Target, a dinitrogenase iron-molybdenum cofactor biosynthesis domain-containing protein: MKRIALSTFNNRISSRLDSADEIQILTLKDKLVKKTETIRIIPSSPLDKIQQILELNPDVLICGGLTQLCDSKLKNSKINVIPWVKGNTEEVLKEFIEGRLSETELTSEKIN

Starting antibody Fv: VH: QVQLVQSGAEVKKPGSSVKVSCKASGYTPNYYAINWVRQAPGQGLEWMGRVLMLIDEADYAEKFKKRVTITADKSTSTAYMELSSLRSEDTAVYYCARLAPGGYYFLYWGQGTLVTVSS VL: EIVLTQSPDFQSVTPKEKVTITCSANSAVSDIYWYQQKPDQSPKLWVHGTSNLASGVPSRFSGSGSGTDFTLTINSLEAEDAATYYCHHSDGFTSTFGGGTKVEIK

Co-folded model of the target and the binder:
């Protein structure tokens, strides 16, 4: 079983990870969603939000934009991070499972 | 751009196994799937299975699922296809392929690996 | 499981004549993809989404169809169009190909 976390806002991937209000954790077995959990992120500093995510310990995190500092903290963990993703959570999950999730190049202007 | 580079041709005896590699290069993140498609001489294309690179999870065509193992090494961006209990009818060119981003068609293909099974 | 049946298996066609290749699915599909393959080469995407020509594909090619019946047409066959053509369907997890149609110049 794999646990896939999506940083979400109103059923979409949150545009920025450090401003996300919730994490949806989907437990997958044999390409099927067996369980969905919605976790509210306690309003806090960006690094404290990342720590909350680390404690959830997902196998994969699918998120929007993230700062270099947040990225560095996540890279020191075993979590596989897919950043810079946009769109509806259901469609994003579908594209990930189907192995066709769109690649998004970071431009210098998207976050900074 | 994206390139899929496969290991070289192999000659195998019946009953043995073969392991073909497919290395992705270019600016490809590890969250795509690598698909395997074979083509026997003078025959059509036959889908064998796929692997999600990031989490090393595979799906197989029913015809092959008892003899094929498809795996991923995300640290090297390399997928592997291992076919066991080889028979002469397994002589084929084996391709790796990848769906277009956001699409349902194979935009990227490896160069193919000829596997010859003979005594 | 989707099964794609291509027809004909083989065509030998006079230059400048029309070529019609059919692909029939055993149940309705939303889209078919077409590939051209020349000897000793990997397949190349030719048509995607049933009717959209891939980059570099000449306008003499067209794709059409819906439901279970799909067609690839070459309005005026050129020598470089001699190849084998495959139809393809993917549900995102699995894929299936038609048996192929070999086109030769008469």
């Amino acid at each position: 079983m794999k646990r896939i976390a999506l940083s979400t806002f109103n059923n979409r991937i949150s545009s920025r990870l450090d401003s996300a209000d919730e994490i949806q954790i989907l437990t997958l077995k044999d390409k099927l969603v067996k369980k969905t959990e919605t976790i509210r992120i306690i309003p806090s500093s960006p690094l404290d939000k990342i720590q909350q995510i680390l404690e959830l310990n997902p196998d994969v995190l699918i998120c929007g934009g993230l700062t270099q500092l947040c990225d560095s903290k996540l890279k020191n963990s075993k979590i596989n991070v897919i950043p810079w993703v946009k769109g509806n959570t259901e469609e994003v999950l579908k594209e990930f499972i189907e192995g066709r999730l769109s690649e998004t190049e970071l431009t210098s202007e998207k976050i900074n | 751009q994206v390139q899929l580079v496969q290991s070289g041709a192999e000659v195998k005896k019946p009953g043995s196994s073969v392991k073909v590699s497919c290395k992705a290069s270019g600016y490809t993140p590890n969250y795509y799937a690598i698909n395997w498609v074979r083509q026997a001489p003078g025959q059509g294309l036959e889908w064998m299975g796929r692997v999600l690179m990031l989490i090393d999870e595979a799906d197989y065509a029913e015809k092959f699922k008892k003899r094929v193992t498809i795996t991923a090494d995300k640290s090297t961006s390399t997928a592997y296809m291992e076919l066991s209990s080889l028979r002469s009818e397994d002589t084929a060119v084996y391709y790796c392929a990848r769906l277009a981003p956001g699409g349902y068609y194979f935009l990227y293909w490896g160069q193919g690996t000829l596997v010859t099974v003979s005594s | 499981e989707i099964v794609l049946t291509q027809s004909p298996d083989f065509q030998s066609v006079t230059p400048k004549e029309k070529v019609t290749i059919t692909c029939s699915a055993n149940s309705a599909v939303s889209d078919i993809y077409w590939y051209q393959q020349k000897p000793d080469q990997s397949p190349k995407l030719w048509v995607h989404g049933t009717s959209n020509l891939a980059s570099g594909v000449p306008s003499r090619f067209s794709g059409s169809g819906s439901g279970t019946d799909f067609t690839l047409t070459i309005n005026s066959l050129e020598a470089e169009d001699a190849a084998t053509y495959y139809c393809h369907h993917s549900d995102g997890f699995t894929s299936t190909f038609g048996g192929g149609t070999k086109v030769e110049i008469k």

The site centred on the target's helical stretch K94–E98 and the following loop, G99–E103. Around them lay strand residues K2, V60, N80 and I82 and loop residues D30 and K31. Antibody residues are labelled heavy or light, and all others belong to the target. Numbering runs sequentially along each chain, without an antibody scheme. All structures and binding effects were predicted by computation, and none was measured.

## Mutant 1: heavy L52E + E57N

This pair of CDR-H2 replacements scored far below the starting design. Heavy L52 had rested against I97, and heavy E57 against K2. The mutant could not be placed reliably on the target, so its contacts were unknown. Putting a carboxylate beside the hydrophobic I97 was a plausible cost, but the two replacements were not separated.

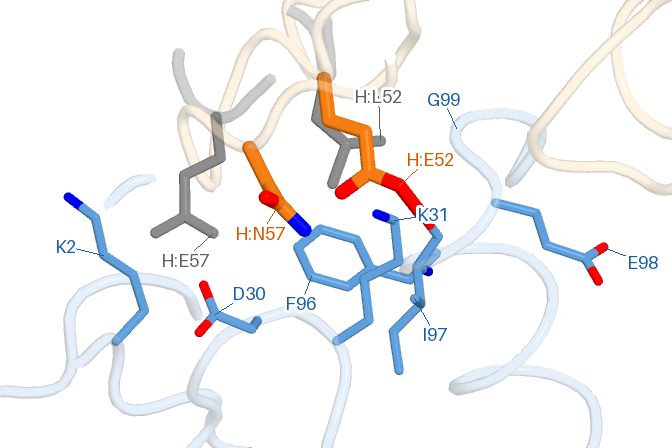
Heavy L52E + E57N near target K2, F96 and I97, with old side chains in gray, new ones in orange and target residues in blue. Throughout, dashed lines are the polar contacts of just the one model drawn; a bond that most other predictions lack is treated as absent in the text.

## Mutant 2: heavy L54Y + light G92N

Predicted affinity decreased sharply with heavy L54Y + light G92N. Heavy L54 had sat against V60, N80 and I82. The tyrosine kept these neighbours and added a hydrogen bond to the V81 backbone. In CDR-L3, light N92 settled against E98, while light F93 lost that contact. These changes did not readily explain so large a drop.

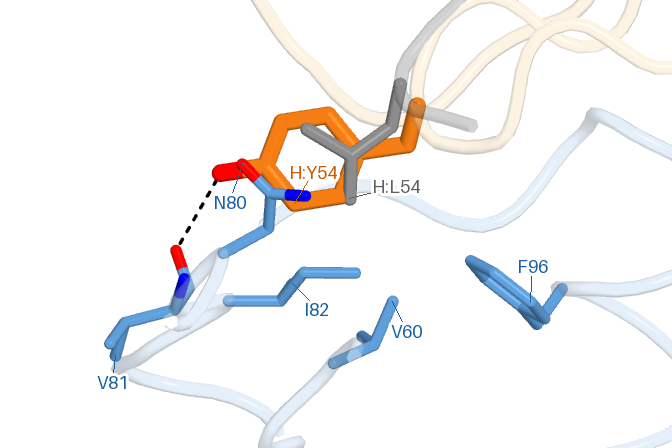
Heavy L54Y among target V60, N80, V81 and I82.

## Mutant 3: heavy L54I + A100G

Heavy L54I + A100G scored level with the starting design and was not kept. The isoleucine covered the same largely hydrophobic patch as leucine and also reached F96. Heavy position 100, in CDR-H3, only grazed the target's R100 with or without its methyl group.

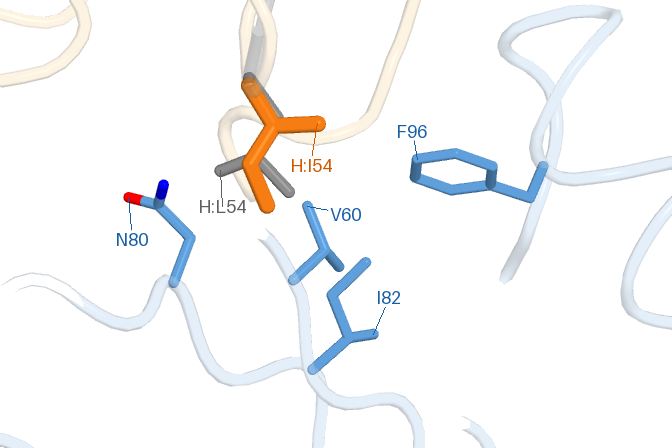
Heavy L54I beside target V60, N80, I82 and F96.

## Mutant 4: heavy R50T

With heavy R50T, the antibody was expected to be a weaker binder. The CDR-H2 arginine had lain against E98 and hydrogen-bonded to the backbone of I97 and E98. Carbonyls exposed at the end of a helix are good partners for a long, positively charged donor. Threonine, apparently too short to reach them, merely brushed K31. Elsewhere, heavy K74 lost its hydrogen bond to N80, light F93 left E98, and heavy E57 came near the similarly charged D30.

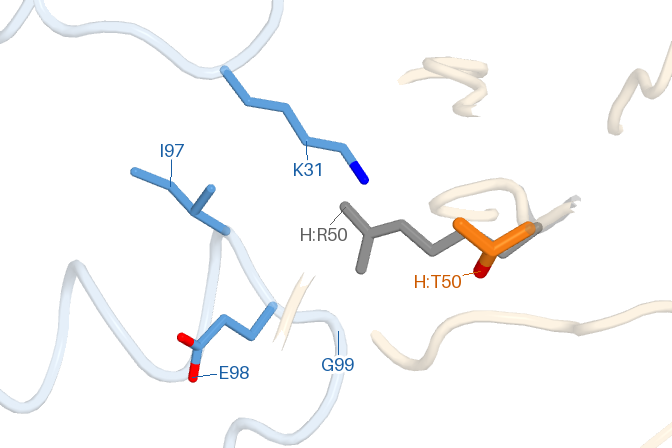
Heavy R50T with target K31, I97, E98 and G99.

## Mutant 5: heavy Y27F + R50S

The combination heavy Y27F + R50S came out behind in the prediction. The serine formed a hydrogen bond to K31, but the bonds to the helix end were gone, the pose shifted, and heavy L99 and light F93 lost contact with R100 and E98, respectively. In CDR-H1, heavy position 27 gave up a marginal contact with E103. Given mutant 4, losing the arginine was probably enough to account for the decline.

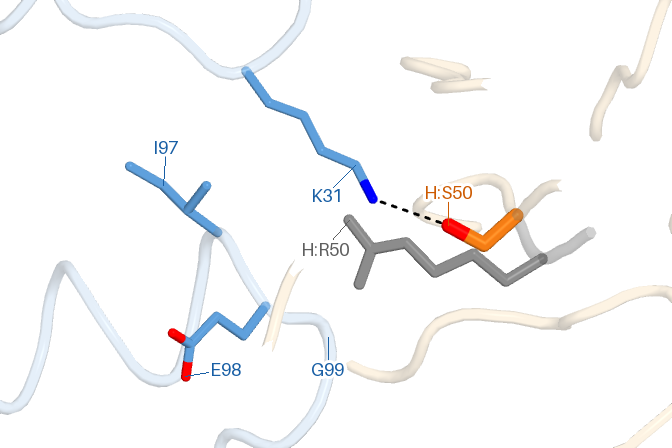
Heavy R50S with target K31, I97, E98 and G99.

## Mutant 6: heavy P29N

Predicted affinity was essentially unchanged by heavy P29N, which was not adopted. Both side chains only skimmed E103, suggesting that this CDR-H1 position contributed little directly.

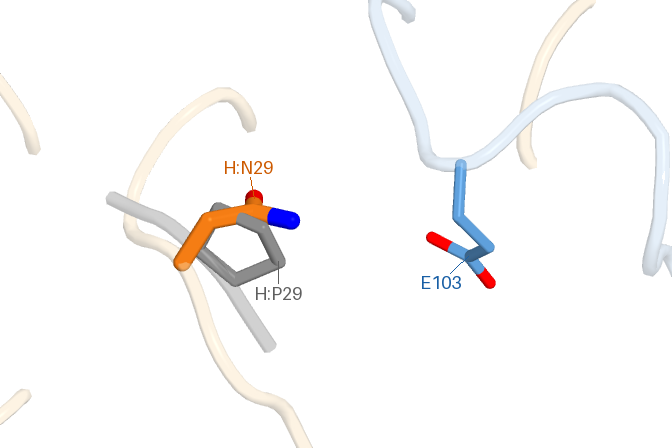
Heavy P29N near target E103.

## Mutant 7: heavy R50W + Y104L

Heavy R50W + Y104L fell far behind the starting design in the prediction. No dependable pose emerged. Heavy Y104, in CDR-H3, had hydrogen-bonded to K94, E98 and R100, which a leucine side chain cannot do, and tryptophan is a poor substitute for arginine's charge and flexible reach. The mutant thus altered two polar anchors at once, leaving the share of each unresolved.

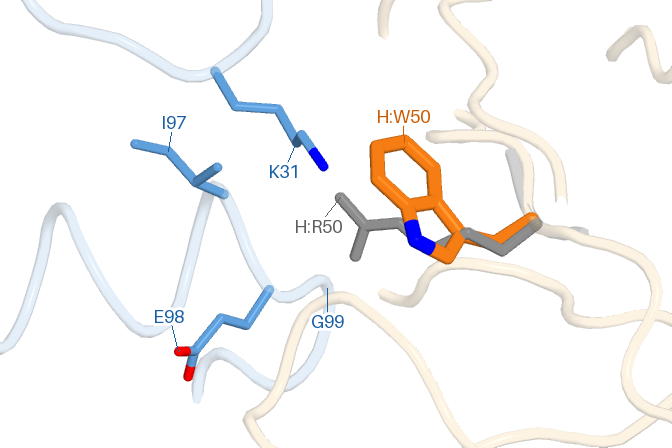
Heavy R50W, laid onto the earlier design's pose, near target K31, I97 and E98.

## Mutant 8: light G92N + F93Y

These CDR-L3 replacements scored about the same as the starting design, which remained the current lead. Light N92, like the glycine, hardly met E98. Light Y93 retained the phenylalanine's contacts with K31 and I97 but not E98, and heavy R50 lost its bond to the E98 backbone. Tolerance of light G92N here hinted that the bulky heavy Y54 had been the main problem in mutant 2.

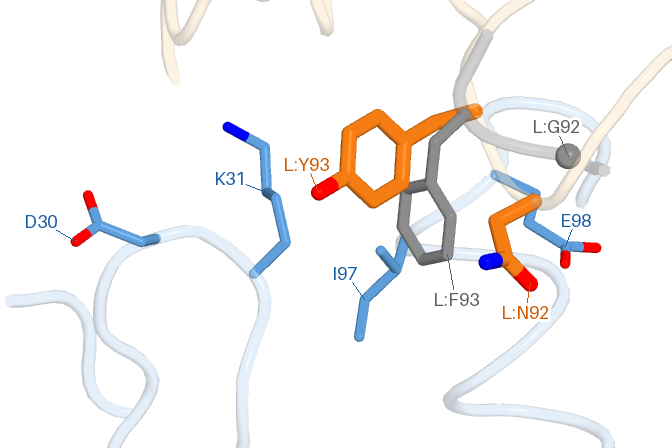
Light G92N + F93Y beside target D30, K31, I97 and E98.

## Mutant 9: heavy R50K + light G92N

A much weaker binder was expected from heavy R50K + light G92N. Lysine preserved the charge but lost the backbone hydrogen bonds to I97 and E98, while light N92 made only glancing contacts. Heavy Y104 lost its bond to K94, and neither it nor light F93 still packed against E98. Although light G92N may have contributed, positive charge alone seemed unable to replace arginine's branched array of donors.

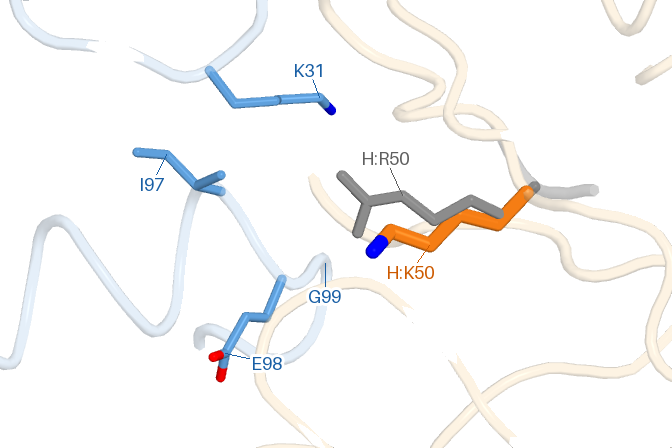
Heavy R50K with target K31, I97, E98 and G99.

## Mutant 10: heavy Y31H + G103S

Predicted affinity increased with heavy Y31H + G103S, and this mutant became the current lead. In CDR-H1, heavy Y31 had leaned on I82, L101 and E103. The smaller histidine nestled against I82, F96 and L101 and hydrogen-bonded to the L101 backbone. Heavy position 103 stayed at the fringe of R100. The new bond offered the likeliest explanation, though neither replacement was tested alone.

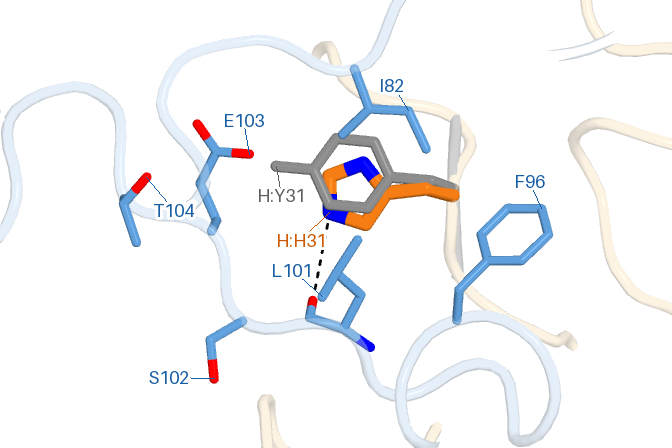
Heavy Y31H among target I82, F96, L101 and E103.

## Mutant 11: heavy Y104R

Heavy Y104R scored above the current lead and was carried forward. The tyrosine's hydrogen bonds to K94, E98 and R100 gave way to a salt bridge with E98, and heavy Y32 gained contact with R100. The arginine also lay close to the positive K94 and R100, but pairing with the glutamate apparently outweighed that repulsion.

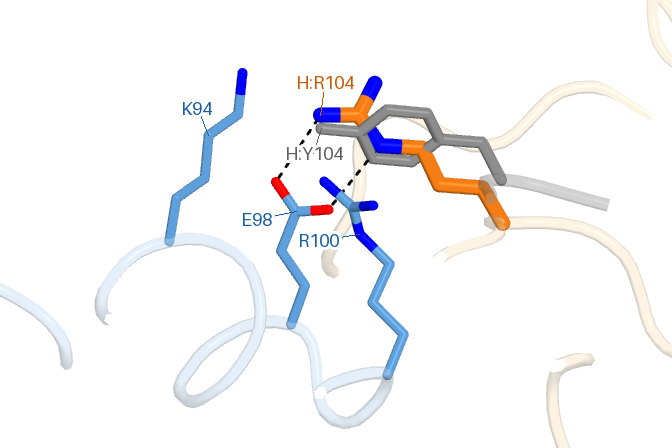
Heavy Y104R with target K94, E98 and R100.

## Mutant 12: heavy L54V

Heavy L54V came out even with the current lead in the prediction, so the lead kept its leucine. The shorter valine held N80 and exchanged V60 and I82 for F96. Heavy H31 gained a hydrogen bond to E103 and heavy L52 reached F96, while heavy A33 lost its packing against G99. Gains and losses seemed to cancel.

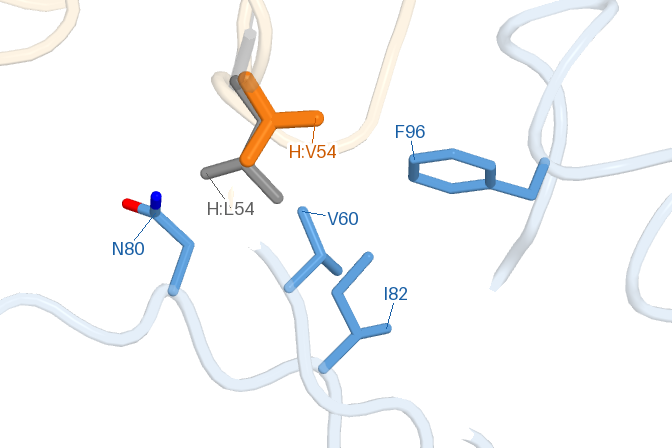
Heavy L54V beside target V60, N80, I82 and F96.

## Mutant 13: heavy Y32V + L99S

A large decrease in predicted affinity followed heavy Y32V + L99S. Both original side chains had pressed against R100, and neither successor did. Heavy V32 scarcely reached G99, while heavy S99 hydrogen-bonded to its backbone. That bond was presumably poor compensation for uncovering the long side chain of R100.

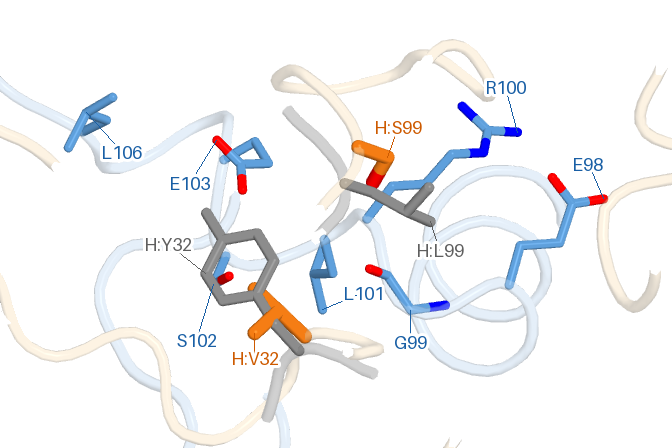
Heavy Y32V + L99S near target G99, R100 and L101.

## Mutant 14: heavy H31L + E57R

Heavy H31L + E57R scored far below the current lead. The antibody was modelled in a different pose, with heavy L31 against D48 and Q51 instead of I82 and L101. Heavy position 57, formerly at the edge of K2, formed a salt bridge with E37 near the like-charged K35. Leucine could not supply histidine's bond to the L101 backbone, but either this loss or the charge reversal might have displaced the antibody.

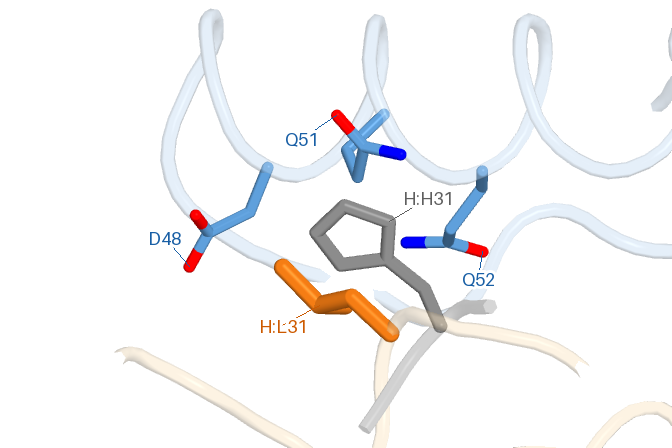
Heavy H31L near target D48, Q51 and Q52, with the old binder laid onto the new pose.

## Mutant 15: heavy M53P + L54V

Heavy M53P + L54V came out ahead in the prediction and became the current lead. Heavy position 53 made no lasting target contact as either residue, and the valine again met N80 and F96. Heavy Y27 gained a hydrogen bond to E103 and heavy P101 reached K110, while heavy R50 lost its packing against E98 but kept its hydrogen bonds. Since heavy L54V alone had been neutral, the gain pointed to the proline, by itself or together with the valine. It may have acted by restricting the shape of CDR-H2.

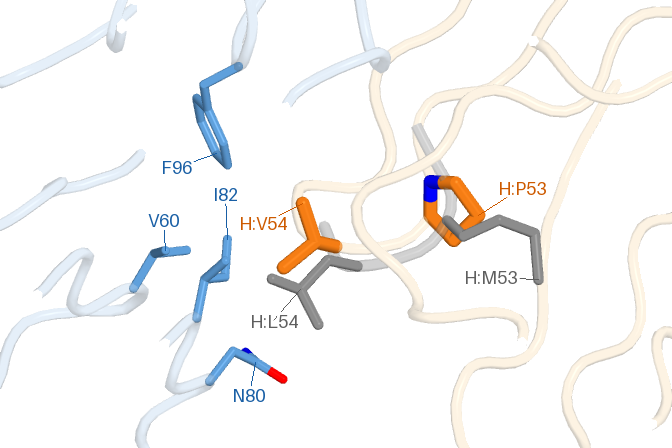
Heavy M53P + L54V with target V60, N80, I82 and F96.

## Final design

Mutant 15 was the best design overall: VH: QVQLVQSGAEVKKPGSSVKVSCKASGYTPNHYAINWVRQAPGQGLEWMGRVLPVIDEADYAEKFKKRVTITADKSTSTAYMELSSLRSEDTAVYYCARLAPGSRYFLYWGQGTLVTVSS VL: EIVLTQSPDFQSVTPKEKVTITCSANSAVSDIYWYQQKPDQSPKLWVHGTSNLASGVPSRFSGSGSGTDFTLTINSLEAEDAATYYCHHSDGFTSTFGGGTKVEIK

It carried heavy Y31H + M53P + L54V + G103S + Y104R. Its interface was modelled with confidence, and it was expected to be a far stronger binder than the starting antibody.

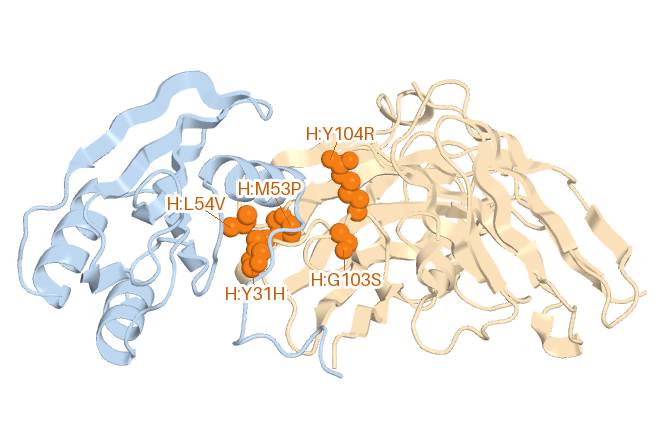
The whole final complex, with the target in pale blue, the binder in pale orange and side chains that differ from the start as orange spheres.

## What this target wants from a binder

The predictions favored hydrogen bonds to the exposed target backbone from I97 to L101. Arginine at heavy 50 engaged I97 and E98, the main chains of heavy A33 and G102 paired with G99 and R100, and histidine at heavy 31 bonded to L101. Salt bridges from heavy R104 to E98 and from heavy D59 to K31 flanked this network.

Around it, the favored designs kept large side chains at heavy 32 and 99 near R100, leucine at heavy 52 against I97, and an aromatic ring at light 93 against K31 and I97. Heavy 54 accepted leucine, isoleucine or valine, with proline at heavy 53 preferred beside the valine.

The clearest thing to avoid was replacing heavy R50, as every such mutant lost predicted affinity, even with lysine. On the less certain evidence of paired replacements, the predictions also disfavored an acid at heavy 52, tyrosine at heavy 54, smaller residues at heavy 32 and 99, and heavy H31L + E57R.